Mutational analysis of a nanobody designed against CopC

A phenylalanine on a beta strand marks the site examined on the bacterial copper resistance protein CopC, offering an aromatic surface among loops rich in charged residues and prolines. All structures and mutation effects were inferred from computed models and their scores, and none was measured.

Target sequence: MKLRHRISAAASVALALWVAEPAAAHHSFAPYEPDVQFQLDGVVTKYQWLNPHVYIEMDVTDEHGETKHWLIEGANPGILNRVGWKWNMLAEGDRISVIVSPLRNGEPGALLKALRLEDGRIFSNGGPAGPARIPWDQPKEATP

Starting nanobody: EVQLVESGGGLVQAGGSLRLSCVASGITGLSNVMAWYRQPPGNERDWVATIWGGVLQYADSVKGRFTVSRDNAKNTLYLQMNSLEPEDTATYYCWDPLRTIWGQGTLVTVSS

A model of the two together, with the target as the first chain:
């Protein structure tokens, strides 16, 4: 059974942040930490081509089988179209990688910086949030 | 199932140093991305530092004074804090953004 309340809980947090300053946000991106970036690898569960933002929902499963559901906010359809996205580019079950900036409140939501498809094609978010600034596929054990 | 426990906080004079630890319990250990935040008294929680693989990122207010590192064999995240200032007084939290869990925090008080 679809539990819209799980998505509603995330949407409620987004609505509270929206009331604060989502569209009027100057360059701070107040609900996100734009200077923190990292990669998520997972499986698309929903792809929503909507105004004012495109959303990707994805499942990220760790090496022990625990899955966390992420809500990834992208730019609007117009911006994404100009950088090569299409309304039907993703579907449930697709394996993707993304570089994101997290919500400051620690909920599993993030602002998209870049998308990489399973075939290796890379797409930017195209918006004022700026580009991905980290390399893909950093090994877990690069730093002691 | 996974918990984060910070330690190493305390009272220190300005100019001093402390090393904070964050131990991850459970079989998964630390995520590839881990972060430190702090909450000064009466203020909101602020980002301090992030480690993602070999990439280290710091807030401007702590660059050159703080170093984040980790020991994956010990499932421990560290924050070395040097040249401490009274404005560094805060409760320090470690954060695992992939598992969306926070530690309980450790208090650092820097006296003038």
């Amino acid at each position: 059974m679809k539990l819209r309340h799980r998505i509603s809980a995330a949407a409620s947090v987004a609505l509270a942040l929206w009331v604060a300053e989502p569209a009027a946000a100057h360059h701070s991106f107040a609900p996100y930490e734009p200077d923190v970036q990292f990669q998520l690898d997972g499986v698309v569960t929903k792809y929503q081509w909507l105004n004012p933002h495109v959303y990707i929902e994805m499942d990220v499963t760790d090496e022990h089988g625990e899955t966390k559901h992420w809500l990834i906010e992208g730019a609007n359809p117009g911006i994404l179209n100009r950088v090569g996205w299409k309304w039907n580019m993703l579907a449930e079950g697709d394996r993707i990688s993304v570089i994101v900036s997290p919500l400051r409140n620690g909920e599993p939501g993030a602002l998209l910086k870049a998308l990489r498809l399973e075939d290796g094609r890379i797409f930017s978010n195209g918006g004022p949030a700026g580009p991905a600034r980290i390399p893909w596929d950093q090994p877990k054990e690069a730093t002691p | 199932e996974v918990q984060l426990v910070e330690s190493g906080g305390g009272l220190v004079q300005a100019g001093g140093s402390l090393r904070l630890s964050c131990v991850a319990s459970g079989i998964t250990g630390l995520s590839n991305v881990m972060a430190w935040y702090r909450q000064p008294p009466g203020n909101e929680r602020d980002w301090v530092a992030t480690i993602w693989g070999g990439v280290l990122q710091y807030a401007d207010s702590v660059k050159g004074r703080f170093t984040v590192s980790r020991d994956n064999a010990k499932n421990t995240l560290y924050l070395q804090m040097n040249s401490l200032e009274p404005e560094d007084t805060a409760t320090y939290y470690c954060w695992d953004p992939l598992r969306t869990i926070w530690g309980q925090g450790t208090l650092v008080t820097v006296s003038s």

Numbering runs sequentially along each chain and follows no antibody scheme. In the starting model, nanobody Val33, Trp52, Pro97 and Leu98 surrounded CopC Phe38. Each variant was made from, and compared with, the best design at that point, called the parent sequence. Mutated residues always belong to the nanobody, and their contact partners to CopC.

W95F changed a CDR3 tryptophan that lay against CopC Pro102 and Gly106. The variant was inferior by the score and could not be placed reliably on the target. The smaller ring may have covered this patch less well than the indole.

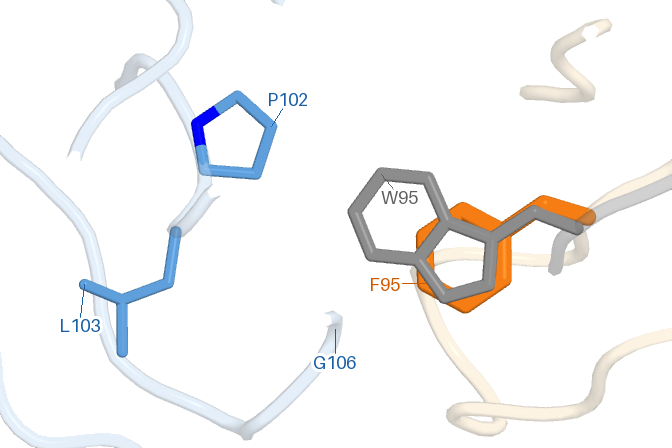
W95F near CopC Pro102, Leu103 and Gly106, with the old side chain gray, the new one orange and target residues blue. Only one of the repeated predictions is pictured each time, with dashes for its possible hydrogen bonds; the text goes by what most predictions agree on, which may be fewer bonds.

L30K/G53L/L98F/R99T involved all three CDRs. Leu30 had grazed CopC Lys140, Gly53 had brushed Gln138, Pro139 and Thr143, Leu98 had rested on Phe38, and the Arg99 backbone had hydrogen-bonded to Lys68. Binding was predicted to weaken greatly. No dependable complex emerged, and the loss could not be assigned to one mutation.

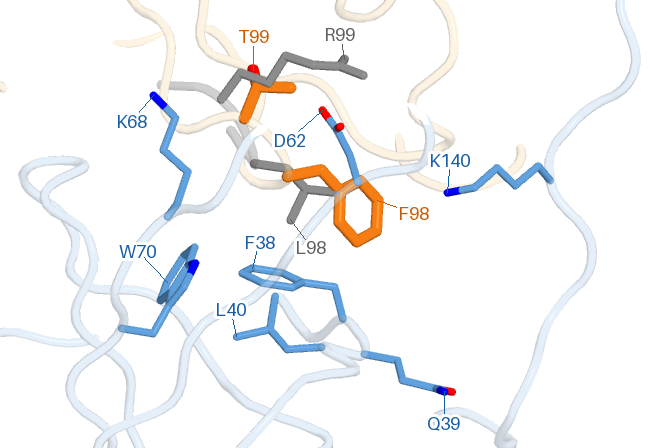
L98F and R99T with CopC Phe38, Asp62 and Lys68.

In N32I/I51N/G53F/G54T, the original Asn32 had bonded to the CopC Gln138 backbone and leaned on Lys140. Ile51 had met Thr143, and both glycines had skimmed the same C-terminal stretch. This variant was far inferior by the score, with an uncertain placement. Loss of the amide or crowding at the glycines could have been responsible.

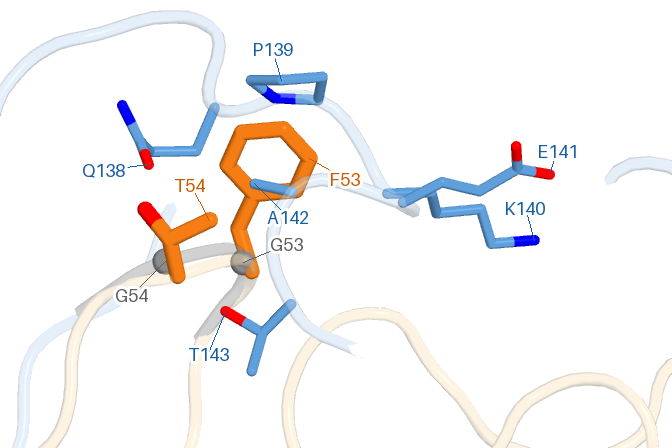
G53F and G54T, overlaid on the parent pose, beside CopC Gln138 to Thr143.

I51L replaced the CDR2 isoleucine touching CopC Thr143 with its isomer. The mutation was predicted to strengthen binding and entered the parent sequence. Leu51 made only faint contact with Thr143, while nanobody framework Tyr37 gained a hydrogen bond and packing with CopC Glu33. The benefit may therefore have come from an adjustment of the wider interface.

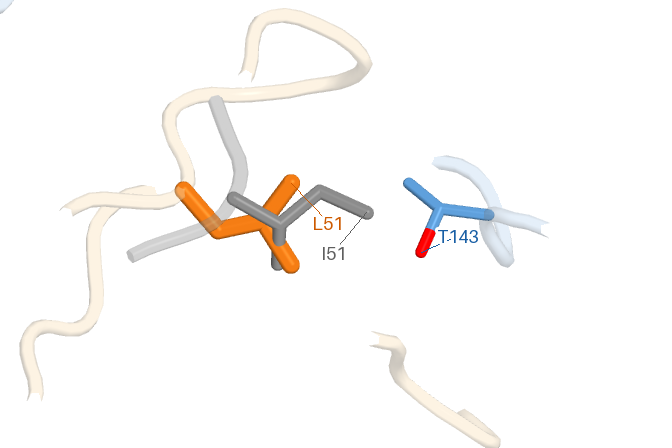
I51L beside CopC Thr143.

T28S/W52M/P97Y/T100S altered Thr28, which had contacted CopC His64, and Pro97, which had contacted Phe38. Trp52 had spanned Phe38, Gln39, Ile134, Pro135, Trp136 and Gln138, and Thr100 in this parent bonded to the Gly106 backbone. The score fell sharply and the binding mode was unresolved. Removal of the broad indole surface was a plausible cause, though it was not tested alone.

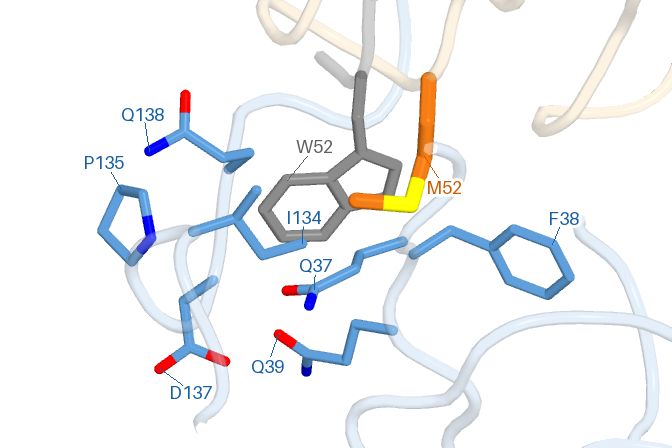
W52M among CopC Phe38, Gln39, Ile134 and Pro135.

N32Y/W52E/L98G/T100A also replaced Trp52 and Thr100, together with Asn32, which lay on CopC Lys140, and Leu98, which touched Phe38 and bonded through its backbone to Lys68. Much weaker binding was predicted, without a trustworthy pose. A carboxylate and a glycine would probably shield Phe38 poorly compared with tryptophan and leucine.

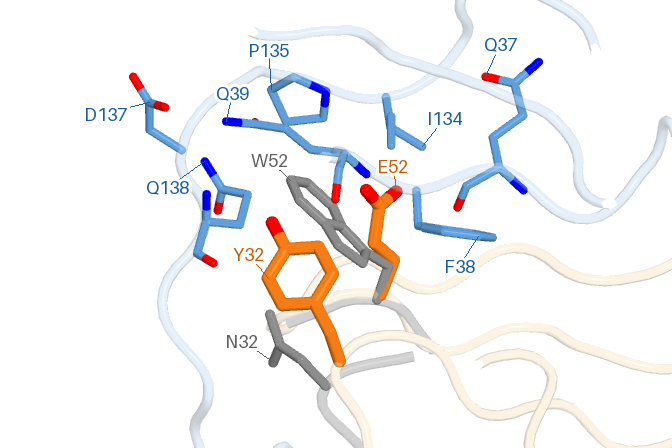
W52E and N32Y, overlaid on the parent pose, near CopC Phe38, Ile134 and Gln138.

T100V exchanged a hydroxyl for a methyl in the residue bonded to the CopC Gly106 backbone. The score was essentially unchanged, and the parent sequence was kept. Val100 settled against CopC Lys68 and Pro108, nanobody Arg99 formed a salt bridge with Asp62, and framework Trp47 and Trp102 reached Glu33 and Gly106, respectively. Nanobody Tyr37 lost its hold on Glu33, so gains and losses appeared to cancel.

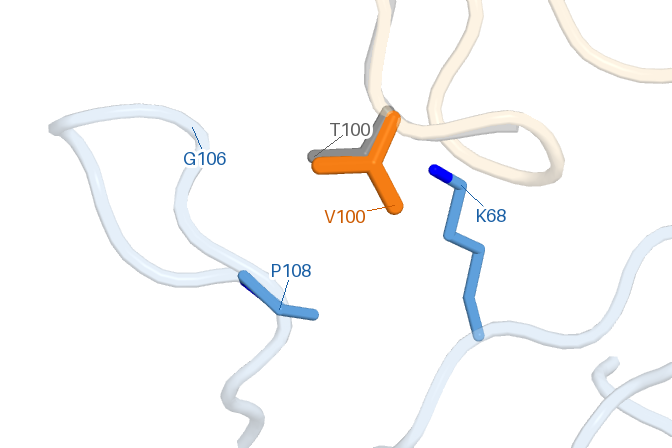
T100V with CopC Lys68, Gly106 and Pro108, the parent overlaid on the new pose.

G53E put an acidic side chain on a CDR2 glycine that lightly touched CopC Gln138 to Glu141. It was predicted to weaken binding severely, and no reliable arrangement was found. Glutamate may have crowded the loop, repelled CopC Glu141 or disfavored a backbone conformation available to glycine.

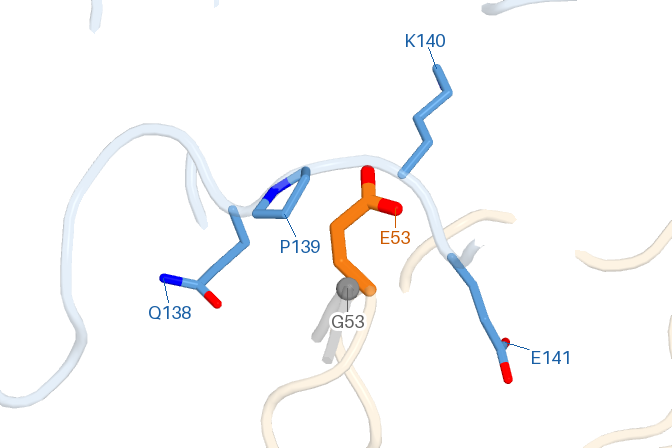
G53E beside CopC Gln138, Pro139, Lys140 and Glu141.

N32Y/G54Q/W95I/L98W changed Asn32 and Gly54, both facing the CopC C-terminal stretch, along with Trp95, then on Glu33, Val36 and Pro102, and Leu98, on Phe38. The variant scored far below the parent sequence and lacked a credible pose. Redistributing bulk within CDR3 may have spoiled the fit, although the other mutations could also have contributed.

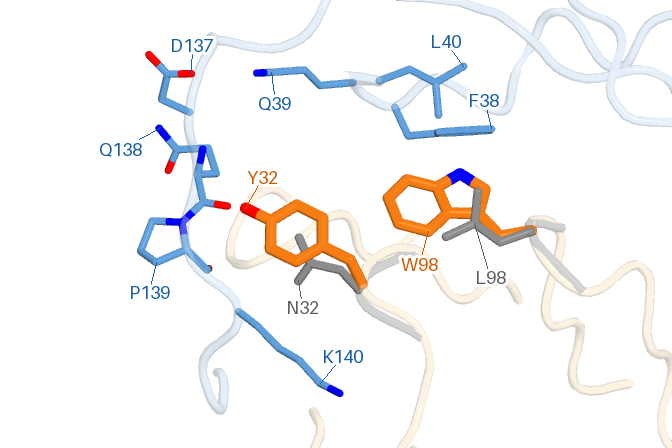
L98W and N32Y, overlaid on the parent pose, near CopC Phe38, Gln138 and Lys140.

S31G/L51Q/L56I/I101P involved lightly engaged positions. Ser31 had grazed CopC Lys140, both leucines had brushed Thr143, and Ile101 had no persistent partner. The result was inferior by the score. Gln51 hydrogen-bonded to CopC Glu141, but the other new residues made no steady contact, and the nanobody Leu30 backbone lost its bond to Lys140. The glycine and proline may have altered loop conformations.

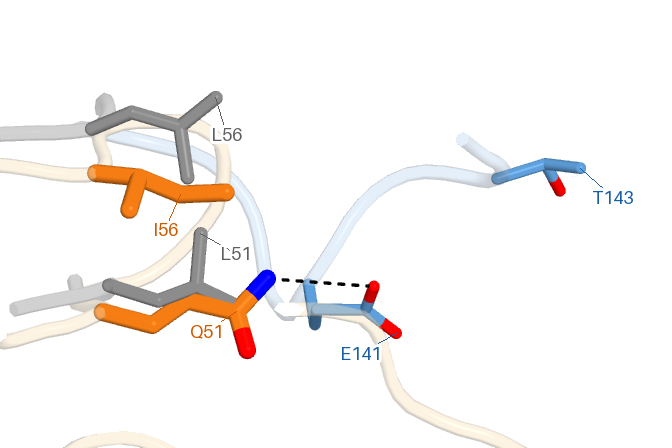
L51Q and L56I with CopC Glu141 and Thr143.

L30R/W52F/L98I/I101L replaced Leu30, whose backbone bonded to CopC Lys140, the Phe38 partners Trp52 and Leu98, and the unengaged Ile101. Predicted binding was much weaker, and the complex was poorly defined. Keeping an aromatic ring at position 52 and an aliphatic chain at 98 was thus insufficient in this combination.

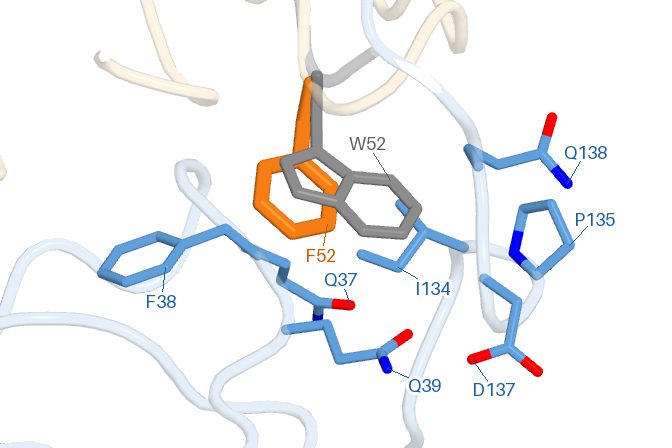
W52F, overlaid on the parent pose, among CopC Phe38, Gln39, Ile134 and Pro135.

In L56P/P97S/R99H/T100V, Leu56 and Arg99 had made glancing contact with CopC Thr143 and His64, respectively, while Pro97 had met Phe38 and Thr100 had held Gly106. The variant proved far inferior by the score, with no settled orientation. Because T100V alone had been neutral, the loss probably involved the other mutations, two of which added or removed a proline.

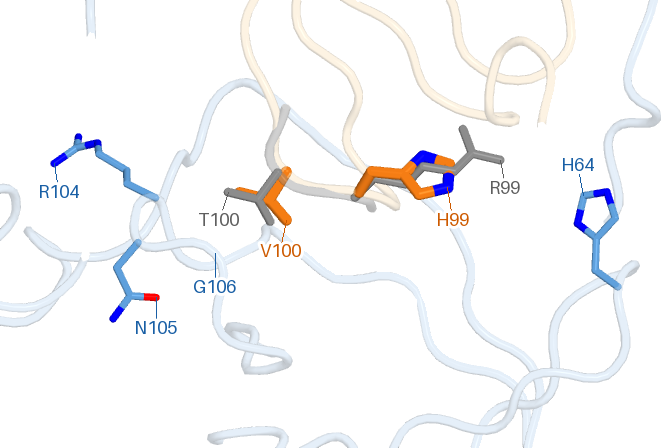
T100V and R99H, overlaid on the parent pose, near CopC His64, Asn105 and Gly106.

T50I/V55S/T100G/I101W changed Thr50, at the edge of CopC Asp35 and Val36, and Val55, which rested on Pro135 and Gln138. It also replaced the Gly106 partner Thr100 and its unengaged neighbor Ile101. A large loss of binding was predicted. The model was too uncertain to show why, although the smaller residues at 55 and 100 may have sacrificed packing.

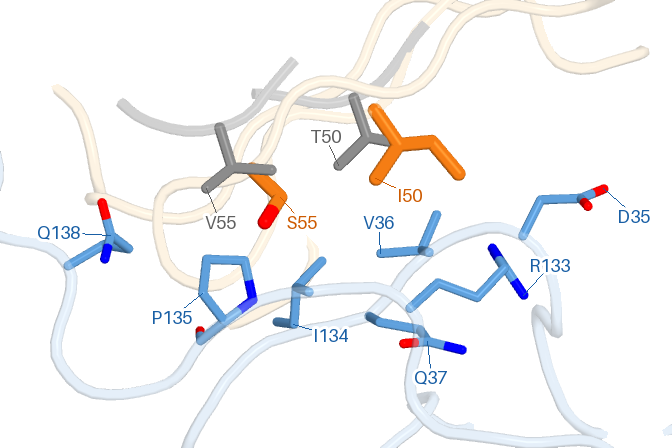
V55S and T50I, overlaid on the parent pose, near CopC Asp35, Val36, Pro135 and Gln138.

I27A/S31N/V55W/T100V altered Ile27, which had no steady contact in this parent, and Ser31, which grazed CopC Lys140, as well as Val55 on Pro135 and Gln138 and Thr100 on Gly106. The variant was far superior by the score and became the parent sequence. Asn31 hydrogen-bonded to CopC Asp62, Trp55 covered Ile134 and Pro135, and Val100 met Lys68 and Pro108, while Ala27 remained unengaged.

Nanobody Leu30, Gln57 and Arg70 also gained hydrogen bonds to CopC His64, Gln37 and Thr143, respectively, whereas nanobody Tyr37 left Glu33 and Leu98 left Phe38. An amide suits a carboxylate and an indole suits a nonpolar patch, but this variant could not separate their contributions.

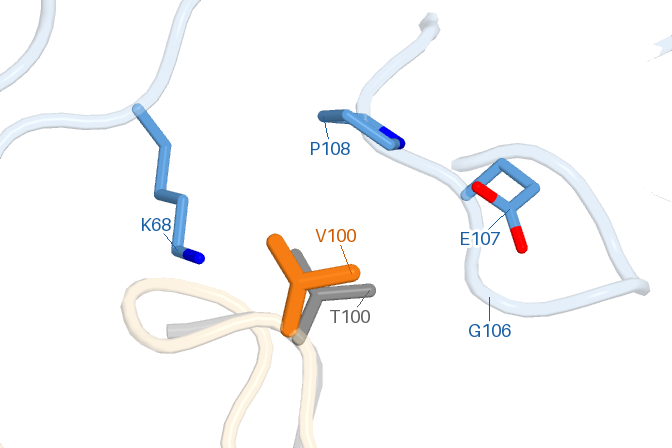
T100V with CopC Lys68, Gly106, Glu107 and Pro108, the previous parent overlaid on the new pose.

N31S returned the CDR1 residue bonded to CopC Asp62 to serine. The reversion was predicted to weaken binding greatly. Ser31 found no lasting partner, and nanobody Trp55 traded contact with CopC Ile134 for Gln138. Asn31 therefore mattered in this background, probably because its amide reached a carboxylate that the shorter serine could not.

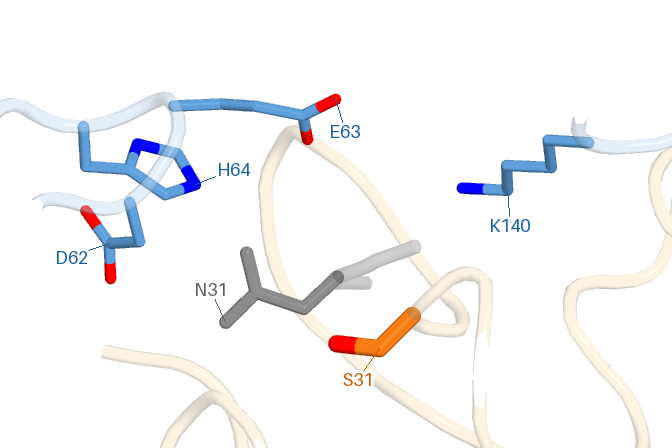
N31S near CopC Asp62, Glu63, His64 and Lys140.

R99K replaced an arginine that now formed a salt bridge with CopC Asp62 and both bonded to and lay against His64. The variant scored about level with the parent sequence and was not adopted. Lys99 kept both polar interactions and leaned on CopC Glu66, although nanobody Arg70 lost its backbone bond to Thr143. Either long cationic side chain appeared adequate here.

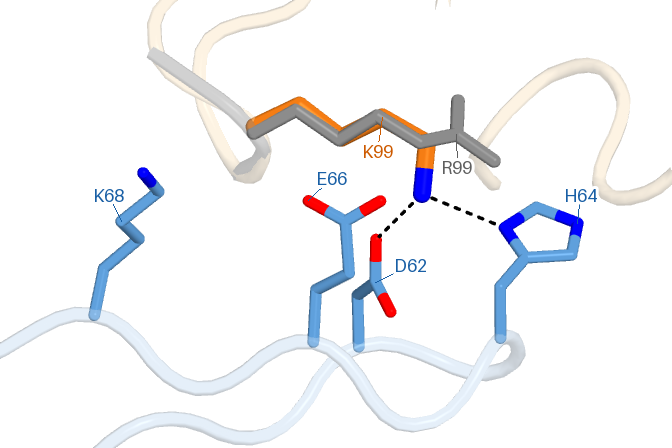
R99K with CopC Asp62, His64, Glu66 and Lys68.

V33I added one carbon to a CDR1 valine in contact with CopC Phe38. By the score, it was far inferior. Ile33 still touched Phe38, while the nanobody backbone gained a bond from Asn32 to CopC Glu63 and lost the one from Arg70 to Thr143. That loss had been tolerated with R99K, so the contacts did not readily explain the result. Space beside Phe38 may be limited.

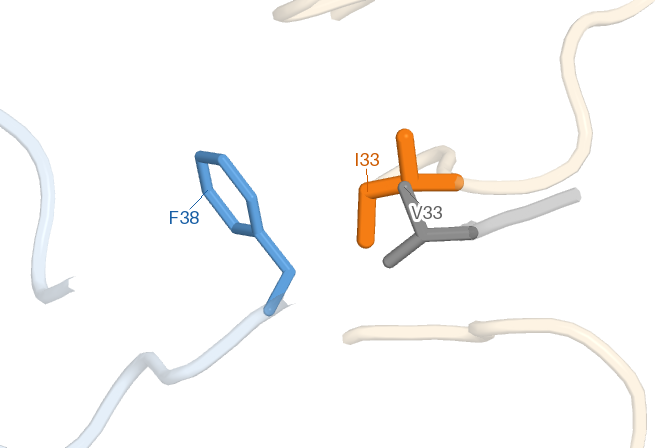
V33I against CopC Phe38.

The best design overall carried I27A/S31N/I51L/V55W/T100V. It was far superior to the starting nanobody by the score, and its interface was modelled with confidence.

Final nanobody: EVQLVESGGGLVQAGGSLRLSCVASGATGLNNVMAWYRQPPGNERDWVATLWGGWLQYADSVKGRFTVSRDNAKNTLYLQMNSLEPEDTATYYCWDPLRVIWGQGTLVTVSS

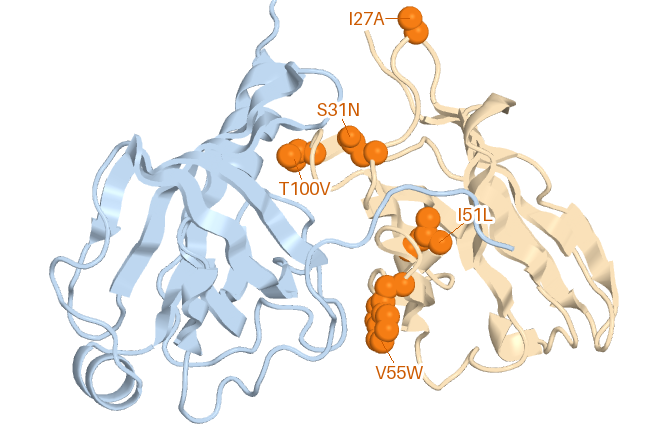
The final complex, with CopC pale blue, the nanobody pale orange and side chains that differ from the start as orange spheres.

Taken together, the predictions favored a closely fitted nonpolar cluster around CopC Phe38, supplied by nanobody Val33, Trp52, Trp95 and Pro97. The target loop bearing Asp62 and His64 was best served by asparagine at nanobody position 31, with either arginine or lysine at 99. Leucine was preferred to isoleucine at 51. Tryptophan at 55 complemented CopC Ile134 and Pro135, although it was never tested alone, and position 100 accepted threonine or valine. The predictions argued against enlarging Val33, shrinking Trp95 to phenylalanine, shortening Asn31 to serine or placing glutamate at Gly53. Every variant lacking Trp52 also fared poorly, though always in company with other mutations.